The binder covers an exposed strand edge on its target, along with the neighboring hairpin and a patch of helix, a surface where hydrophobic side chains lie among charged ones. The target is the pyrroloquinoline quinone biosynthesis peptide chaperone PqqD from Alphaproteobacteria. The binder, a 92-residue miniprotein, pairs its first strand with that edge and rests its first helix against the hairpin.

Target sequence: MKDRILISEESVPKFSSHVKLEFNKQREQWVVLAPEKLMVPDETSVAILKFCDGKSTIRSIIDKLTAQYKAKREVISRDVTGLIQDLADKGFMVTVNEGQD

Starting binder: QNNAKAKEAFLRRMRGFLREALAYYFPGISKKIIEQLVDAVEDVYKKYDDVDEVLVEFEQLPDPNVYRYVLTIKSKKGEILLQEELIDYANQ

Predicted starting complex, target first:
């Protein structure tokens, strides 16, 4: 049994191996692709996922989105952390420290 | 206002995208299953305004001619709006 990856503001998220966020330009649609899985994220999720590059902390992502959108930081923090935790639980996302660099 | 027009445009793009993506990323998927998945996704988007995630999972069963597809659609609150299993029998 593998322990759950717990997401915090200090975490640096990136997509797991063989998982990628892709834009289909003809259909103007984002998709998250993994082996044997296809996920269509909503528009708000895409805004978050674009920052999940293994270089930005969740705190930095939250701060940037808070500056960009007219929402309270608490709301954005909940949405960002919740999304990334859900994807980590599904195996779509890892953190840099968890992935051994 | 233009919410209805924006929703219709979104649904049109989503249908086209799903057909192309399912055919491309899930080799061996039948046209019947593609259309069932596309219709199910569209129906949920028409019924609910808070769709957060559409996930399609594929599993090849021990019979190499039988595939299982699981569609899961969740709301922004984490509620499952639809979960549907489709079994594809190749060459049928």
């Amino acid at each position: 049994m593998k322990d759950r990856i717990l997401i915090s503001e200090e975490s640096v998220p990136k997509f797991s191996s063989h998982v990628k966020l892709e834009f289909n330009k003809q259909r103007e649609q984002w998709v998250v692709l993994a082996p044997e899985k296809l996920m269509v994220p909503d528009e708000t999720s895409v805004a978050i996922l674009k920052f999940c590059d293994g270089k930005s902390t969740i705190r930095s992502i939250i701060d940037k989105l808070t500056a960009q959108y007219k929402a309270k930081r608490e709301v954005i923090s909940r949405d960002v952390t919740g999304l990334i935790q859900d994807l980590a639980d599904k195996g779509f996302m890892v953190t840099v420290n968890e992935g051994q660099d | 206002q233009n919410n209805a027009k924006a929703k219709e445009a979104f649904l049109r793009r989503m249908r086209g995208f799903l057909r192309e993506a399912l055919a491309y990323y899930f080799p061996g998927i039948s046209k019947k299953i593609i259309e069932q998945l596309v219709d199910a996704v569209e129906d949920v988007y028409k019924k609910y305004d808070d769709v957060d995630e559409v996930l399609v999972e594929f599993e090849q069963l021990p019979d190499p001619n039988v595939y299982r597809y699981v569609l899961t659609i969740k709301s922004k609150k984490g509620e499952i709006l639809l979960q549907e299993e489709l079994i594809d029998y190749a060459n049928q």

Nothing here is measured in a lab: the structures are computed, and each outcome is judged from the modelled interface. Every variant makes one mutation in the parent sequence, meaning the best design so far, and is compared with it.

## Variant 1: F17Y

Q: What does F17Y, which adds a hydroxyl to a ring on the binder's first helix, do?

A: Computed binding goes down. F17 nestles among the target's N24, R27, Q29 and V31, whereas the tyrosine version cannot be placed reliably on the target. The site may lack the room or a hydrogen-bonding partner for the hydroxyl.

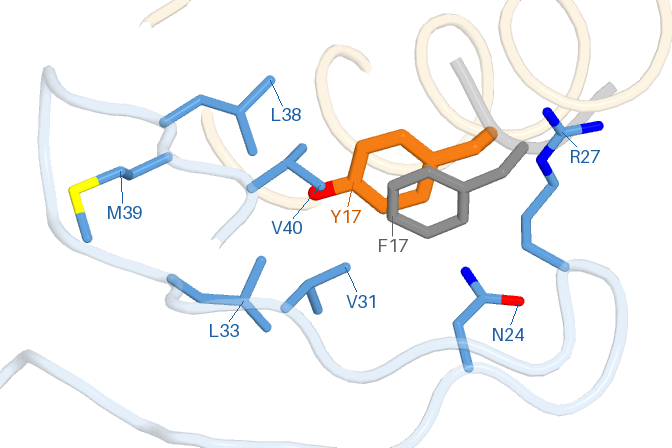
F17Y with the old side chain in gray, the new one in orange, and target residues including N24, R27 and V31 in blue. In every panel, a dashed line is a polar contact in that particular model; the text goes by what most predictions agree on, which may be fewer bonds.

## Variant 2: F58D

Q: How does F58D, on the binder's first strand, fare?

A: Predicted affinity falls. F58 makes a backbone hydrogen bond with the target's E36 and leans against the same residue. With aspartate, no dependable binding arrangement emerges, plausibly because the new negative charge repels E36.

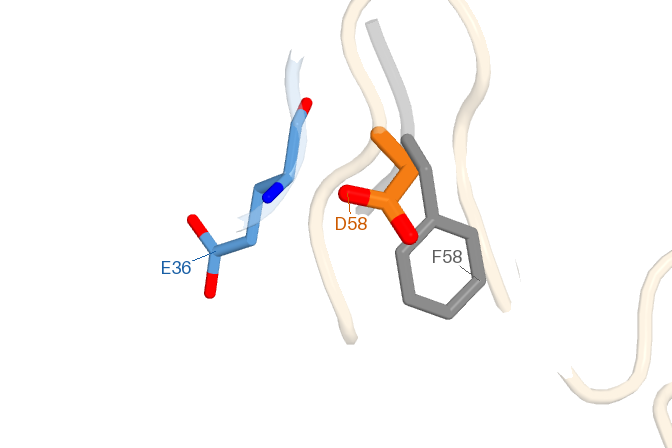
F58D beside the target's E36.

## Variant 3: E57D

Q: What happens when E57D shortens an acidic side chain on that strand?

A: The mutation is computed to be unfavorable. E57 lies against the target's K37, and with D57 the binder's placement becomes uncertain. The charge is unchanged, so the cause may be aspartate's shorter reach or its poorer fit to strand geometry.

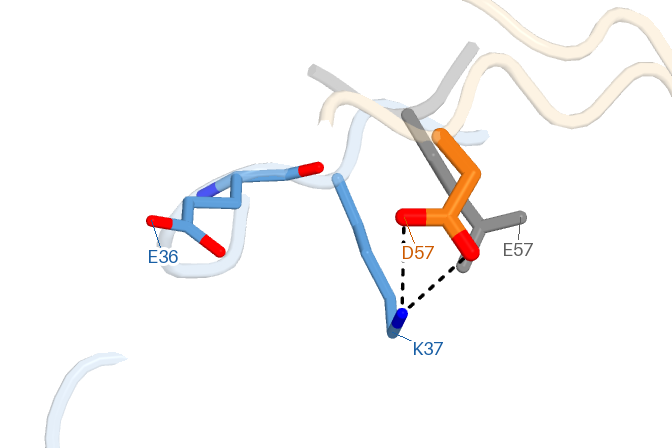
E57D with the target's E36 and K37.

## Variant 4: F17I

Q: What comes of F17I, which trades the helix's aromatic ring for a branched hydrophobic side chain?

A: Predicted affinity decreases. The ring's contacts with the target's N24, R27, Q29 and V31 give way to a complex too uncertain to interpret. Hydrophobicity alone seems insufficient here, and the size and flatness of phenylalanine may matter.

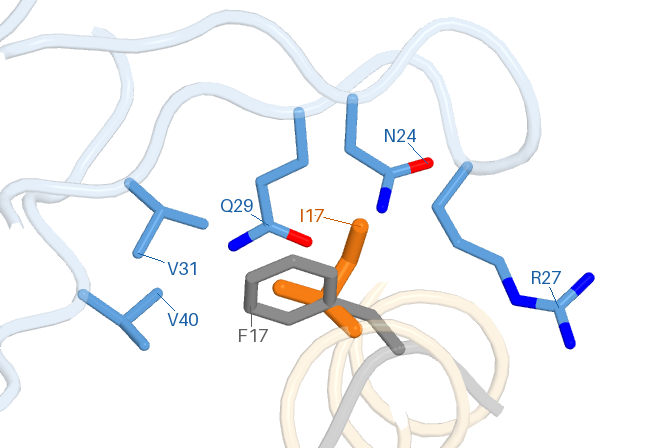
F17I among the target's N24, R27, Q29, V31 and V40.

## Variant 5: K74L

Q: What is the effect of K74L, which removes a charge from the binder's second strand?

A: It is predicted to diminish binding. K74 sits near the target's K90, another positive charge, so leucine might be expected to relieve a repulsion. Yet the variant has no convincing docked position, and the old contact does not explain why.

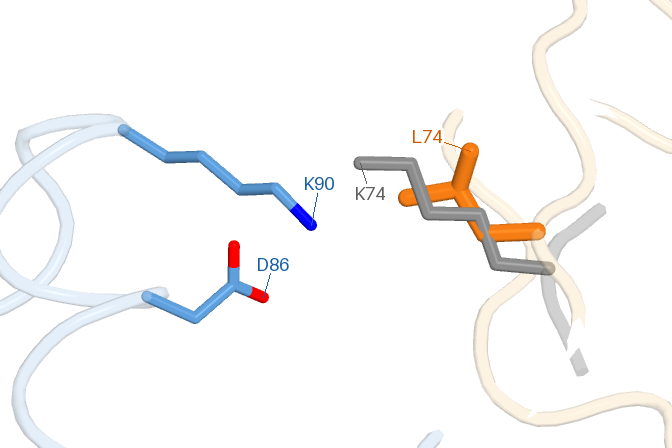
K74L near the target's D86 and K90.

## Variant 6: F17K

Q: How does the first helix respond to the long, charged side chain of F17K?

A: Computed binding goes down, and the binder's position is left unresolved. Lysine gives up the ring that lies against the target's V31 and its neighbors, and it probably brings a positive charge uncomfortably close to the target's R27.

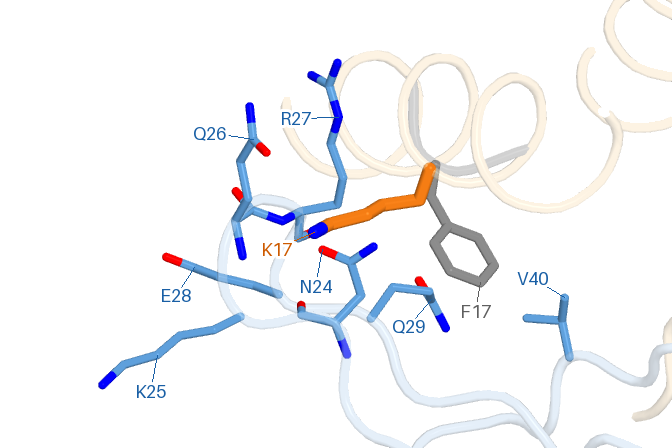
F17K laid onto the parent's pose, with target residues including N24, R27 and Q29.

## Variant 7: R13D

Q: What follows from R13D, a charge reversal one turn earlier on the helix?

A: Predicted affinity falls. R13 only grazes the target's R27 and E28, but with aspartate there is no trustworthy model of the complex. Repulsion from E28 is possible, though such light contacts leave the cause unclear.

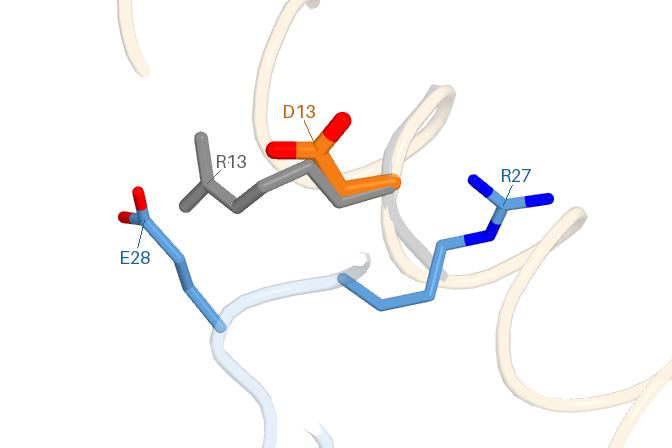
R13D next to the target's R27 and E28.

## Variant 8: Y25Q

Q: What does Y25Q do at the far end of the first helix?

A: Predicted affinity rises sharply, and Y25Q enters the parent sequence. Y25 hydrogen bonds to the target's E22 and touches L33. Glutamine gives up E22 but keeps L33, adds contact with L38 and hydrogen bonds to the backbone of A34. The binder's Y24 also settles against L33. The slimmer, flexible amide probably lets the helix fit the hairpin more closely while satisfying an exposed backbone group.

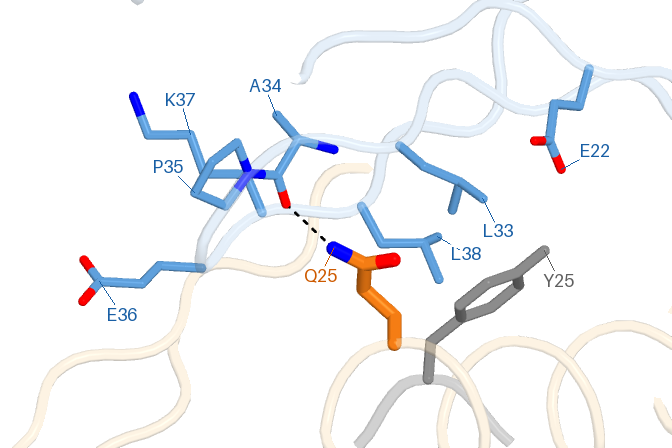
Y25Q with target residues including E22, L33, A34 and L38.

## Variant 9: L55N

Q: How does L55N, a polar swap in the middle of the first strand, turn out?

A: Computed binding goes down steeply. In the parent, L55 rests on the target's K90 and F92, and with asparagine the binder finds no well-defined seat. A short amide is likely a poor partner for an aromatic ring and the hydrocarbon stem of a lysine, and it may also weaken the strand.

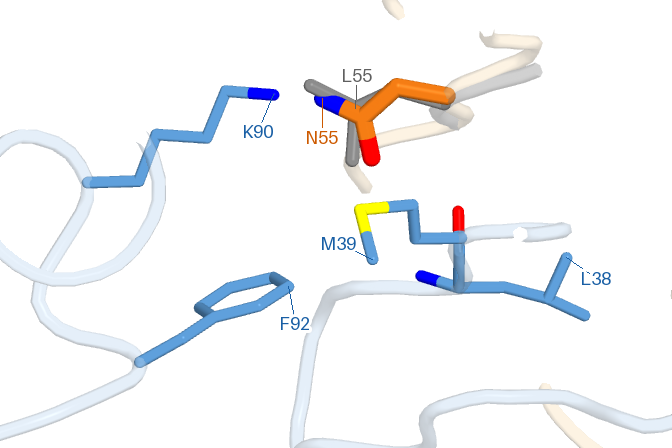
L55N with the target's L38, M39, K90 and F92.

## Variant 10: F58R

Q: What happens when F58R puts a positive charge on the first strand?

A: The mutation is predicted to boost binding, and it is carried forward. R58 keeps the backbone hydrogen bond to the target's E36 and replaces the ring's packing with a salt bridge. Elsewhere, the binder's Q25 gains a hydrogen bond to the backbone of the target's K37, and the binder's E57 forms a salt bridge with that lysine. Together with F58D, tried on an earlier parent, this suggests that the position responds to the charge of E36.

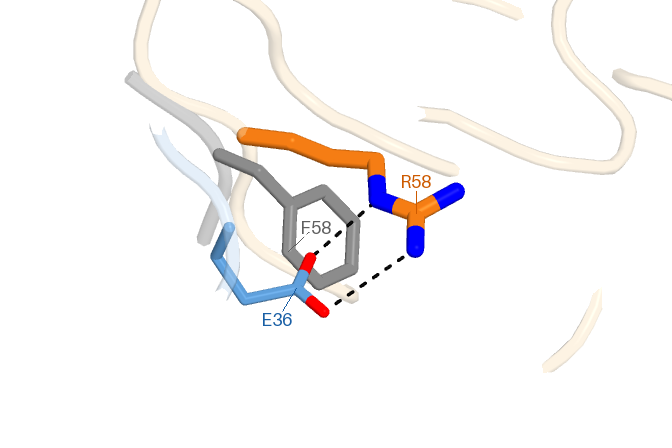
F58R beside the target's E36.

## Variant 11: E20R

Q: What is the result of E20R, which turns an acid on the first helix into a base?

A: Predicted affinity decreases. E20 forms a salt bridge with the target's R27, while arginine merely brushes the target's Q26. The likely cost is the lost ion pair, which a second positive charge cannot supply.

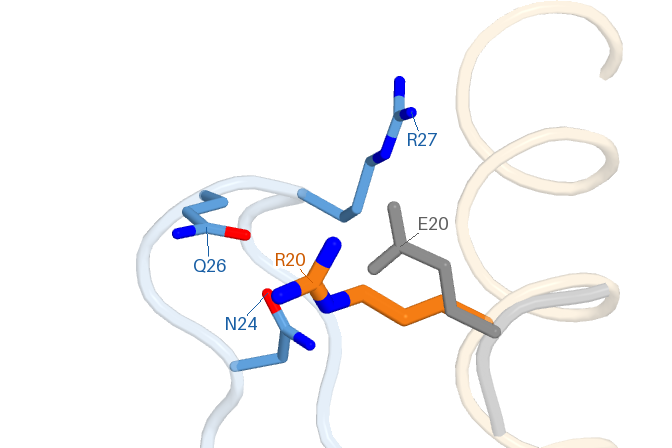
E20R with the target's N24, Q26 and R27.

## Variant 12: E53T

Q: How does E53T, a smaller and neutral residue on the first strand, compare?

A: Computed binding stays about level, so the parent sequence keeps E53. Both side chains touch the target's M39. Threonine loses a salt bridge to the target's K90 but also removes a negative charge from beside its D86, and these effects may cancel.

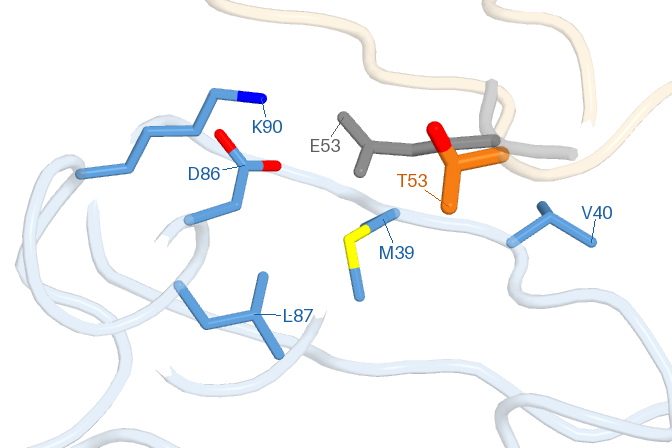
E53T with target residues including M39, D86 and K90.

## Variant 13: D52R

Q: What does reversing the neighboring charge with D52R do?

A: Predicted affinity increases, and D52R joins the parent sequence. D52 hydrogen bonds to the target's S45 and pairs backbone to backbone with its D42, which holds like charges close together. Arginine loses the S45 bond but preserves the backbone pairing, lies along D42 and forms a salt bridge with it. Turning repulsion into attraction appears to outweigh the loss.

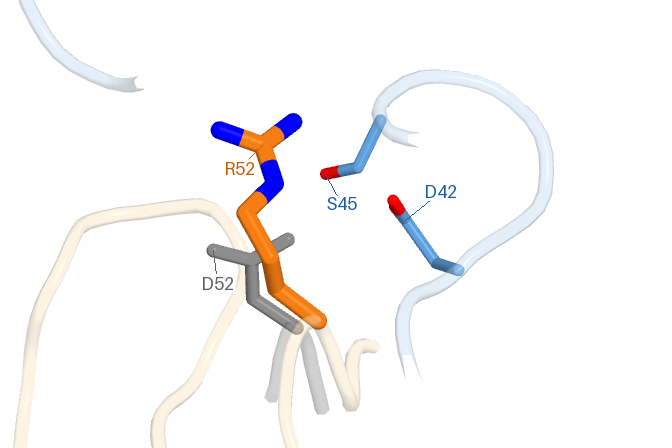
D52R near the target's D42 and S45.

## Variant 14: F26V

Q: What comes of F26V, in the loop after the first helix?

A: It is computed to be unfavorable. F26 spreads across the target's E36, K37 and L38, whereas valine hardly reaches E36. The binder's Q25 also loses its contact with L38 and its hydrogen bond to the K37 backbone. The large ring therefore seems both to cover the target and to hold its neighbor in place.

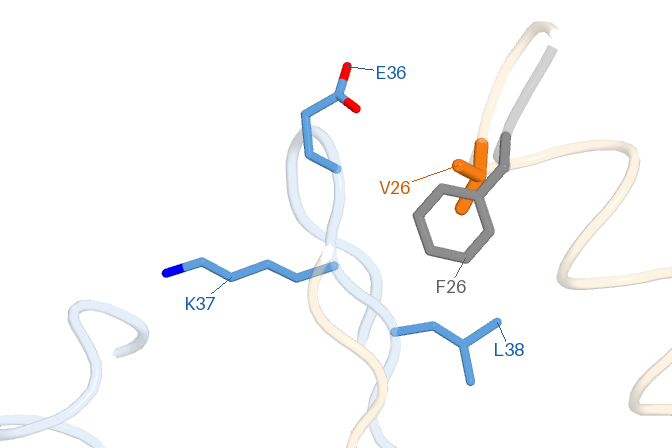
F26V with the target's E36, K37 and L38.

## Variant 15: G16A

Q: What happens when G16A adds a methyl group to the first helix?

A: Predicted affinity is essentially unchanged, and the mutation is not kept. Glycine only skims the target's R27, while alanine rests against it. A small extra contact with a flexible side chain probably adds little.

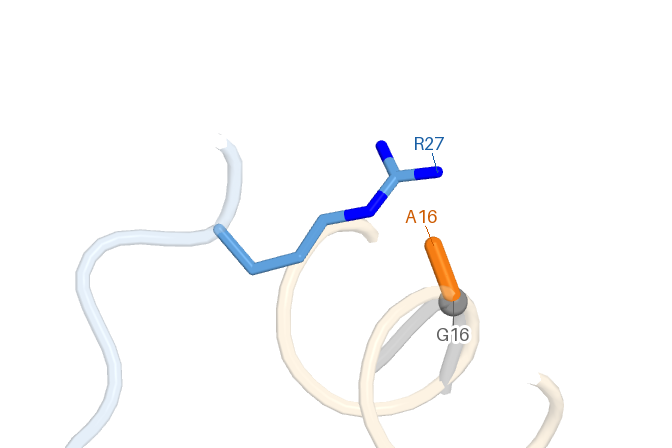
G16A beside the target's R27.

## Variant 16: E57A

Q: How does the first strand take E57A, which trims glutamate to a methyl group?

A: Computed binding holds roughly steady, and E57 stays. Alanine still touches the target's K37 but cannot form the salt bridge, so that ion pair appears dispensable. The earlier E57D result may therefore reflect something particular to aspartate, or the different parent, more than a need for length.

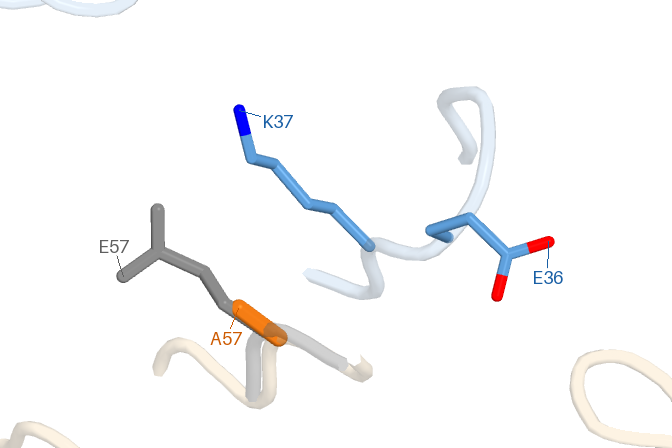
E57A with the target's E36 and K37.

## The resulting design

The best design carries Y25Q, F58R and D52R. Its predicted affinity is far above that of the start, and its interface is modelled with confidence.

Final binder: QNNAKAKEAFLRRMRGFLREALAYQFPGISKKIIEQLVDAVEDVYKKYDDVREVLVEREQLPDPNVYRYVLTIKSKKGEILLQEELIDYANQ

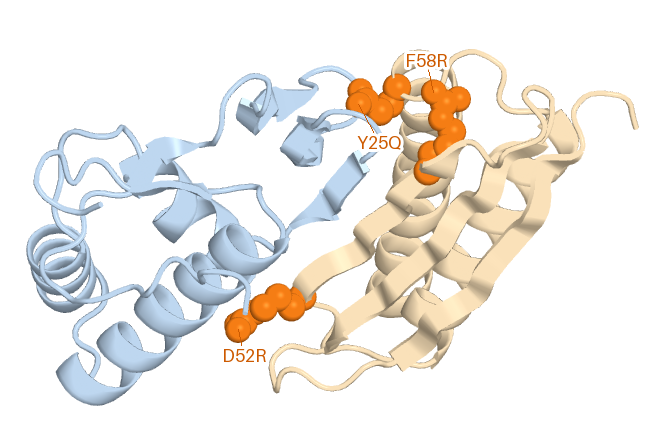
The whole final complex, with the target in pale blue, the binder in pale orange and the side chains that differ from the start as orange spheres.

## What this target wants

The predictions favor a binder strand whose backbone at positions 52, 54, 56 and 58 pairs with the target's D42, V40, L38 and E36. Arginines at 52 and 58 complement the acids at either end, while a hydrophobic L55 covers the target's M39, K90 and F92.

On the binder's helix and loop, they favor phenylalanine at 17, an acid at 20 facing the target's R27, glutamine at 25 to reach the backbone of the target's A34 and K37, and a large ring at 26. The binder's R13 and K74 are also worth keeping, though the reasons are less clear; in the final model, K74 forms a salt bridge with the target's D86. Binder positions 16, 53 and 57 have some latitude, accepting alanine, threonine and alanine respectively.

The predictions argue against tyrosine, isoleucine or lysine at binder position 17, arginine at 20, valine at 26, asparagine at 55, leucine at 74, and aspartate at 13, 57 or 58. Overall, they favor keeping the hydrophobic contacts intact and placing opposite charges across from the target's R27, E36 and D42.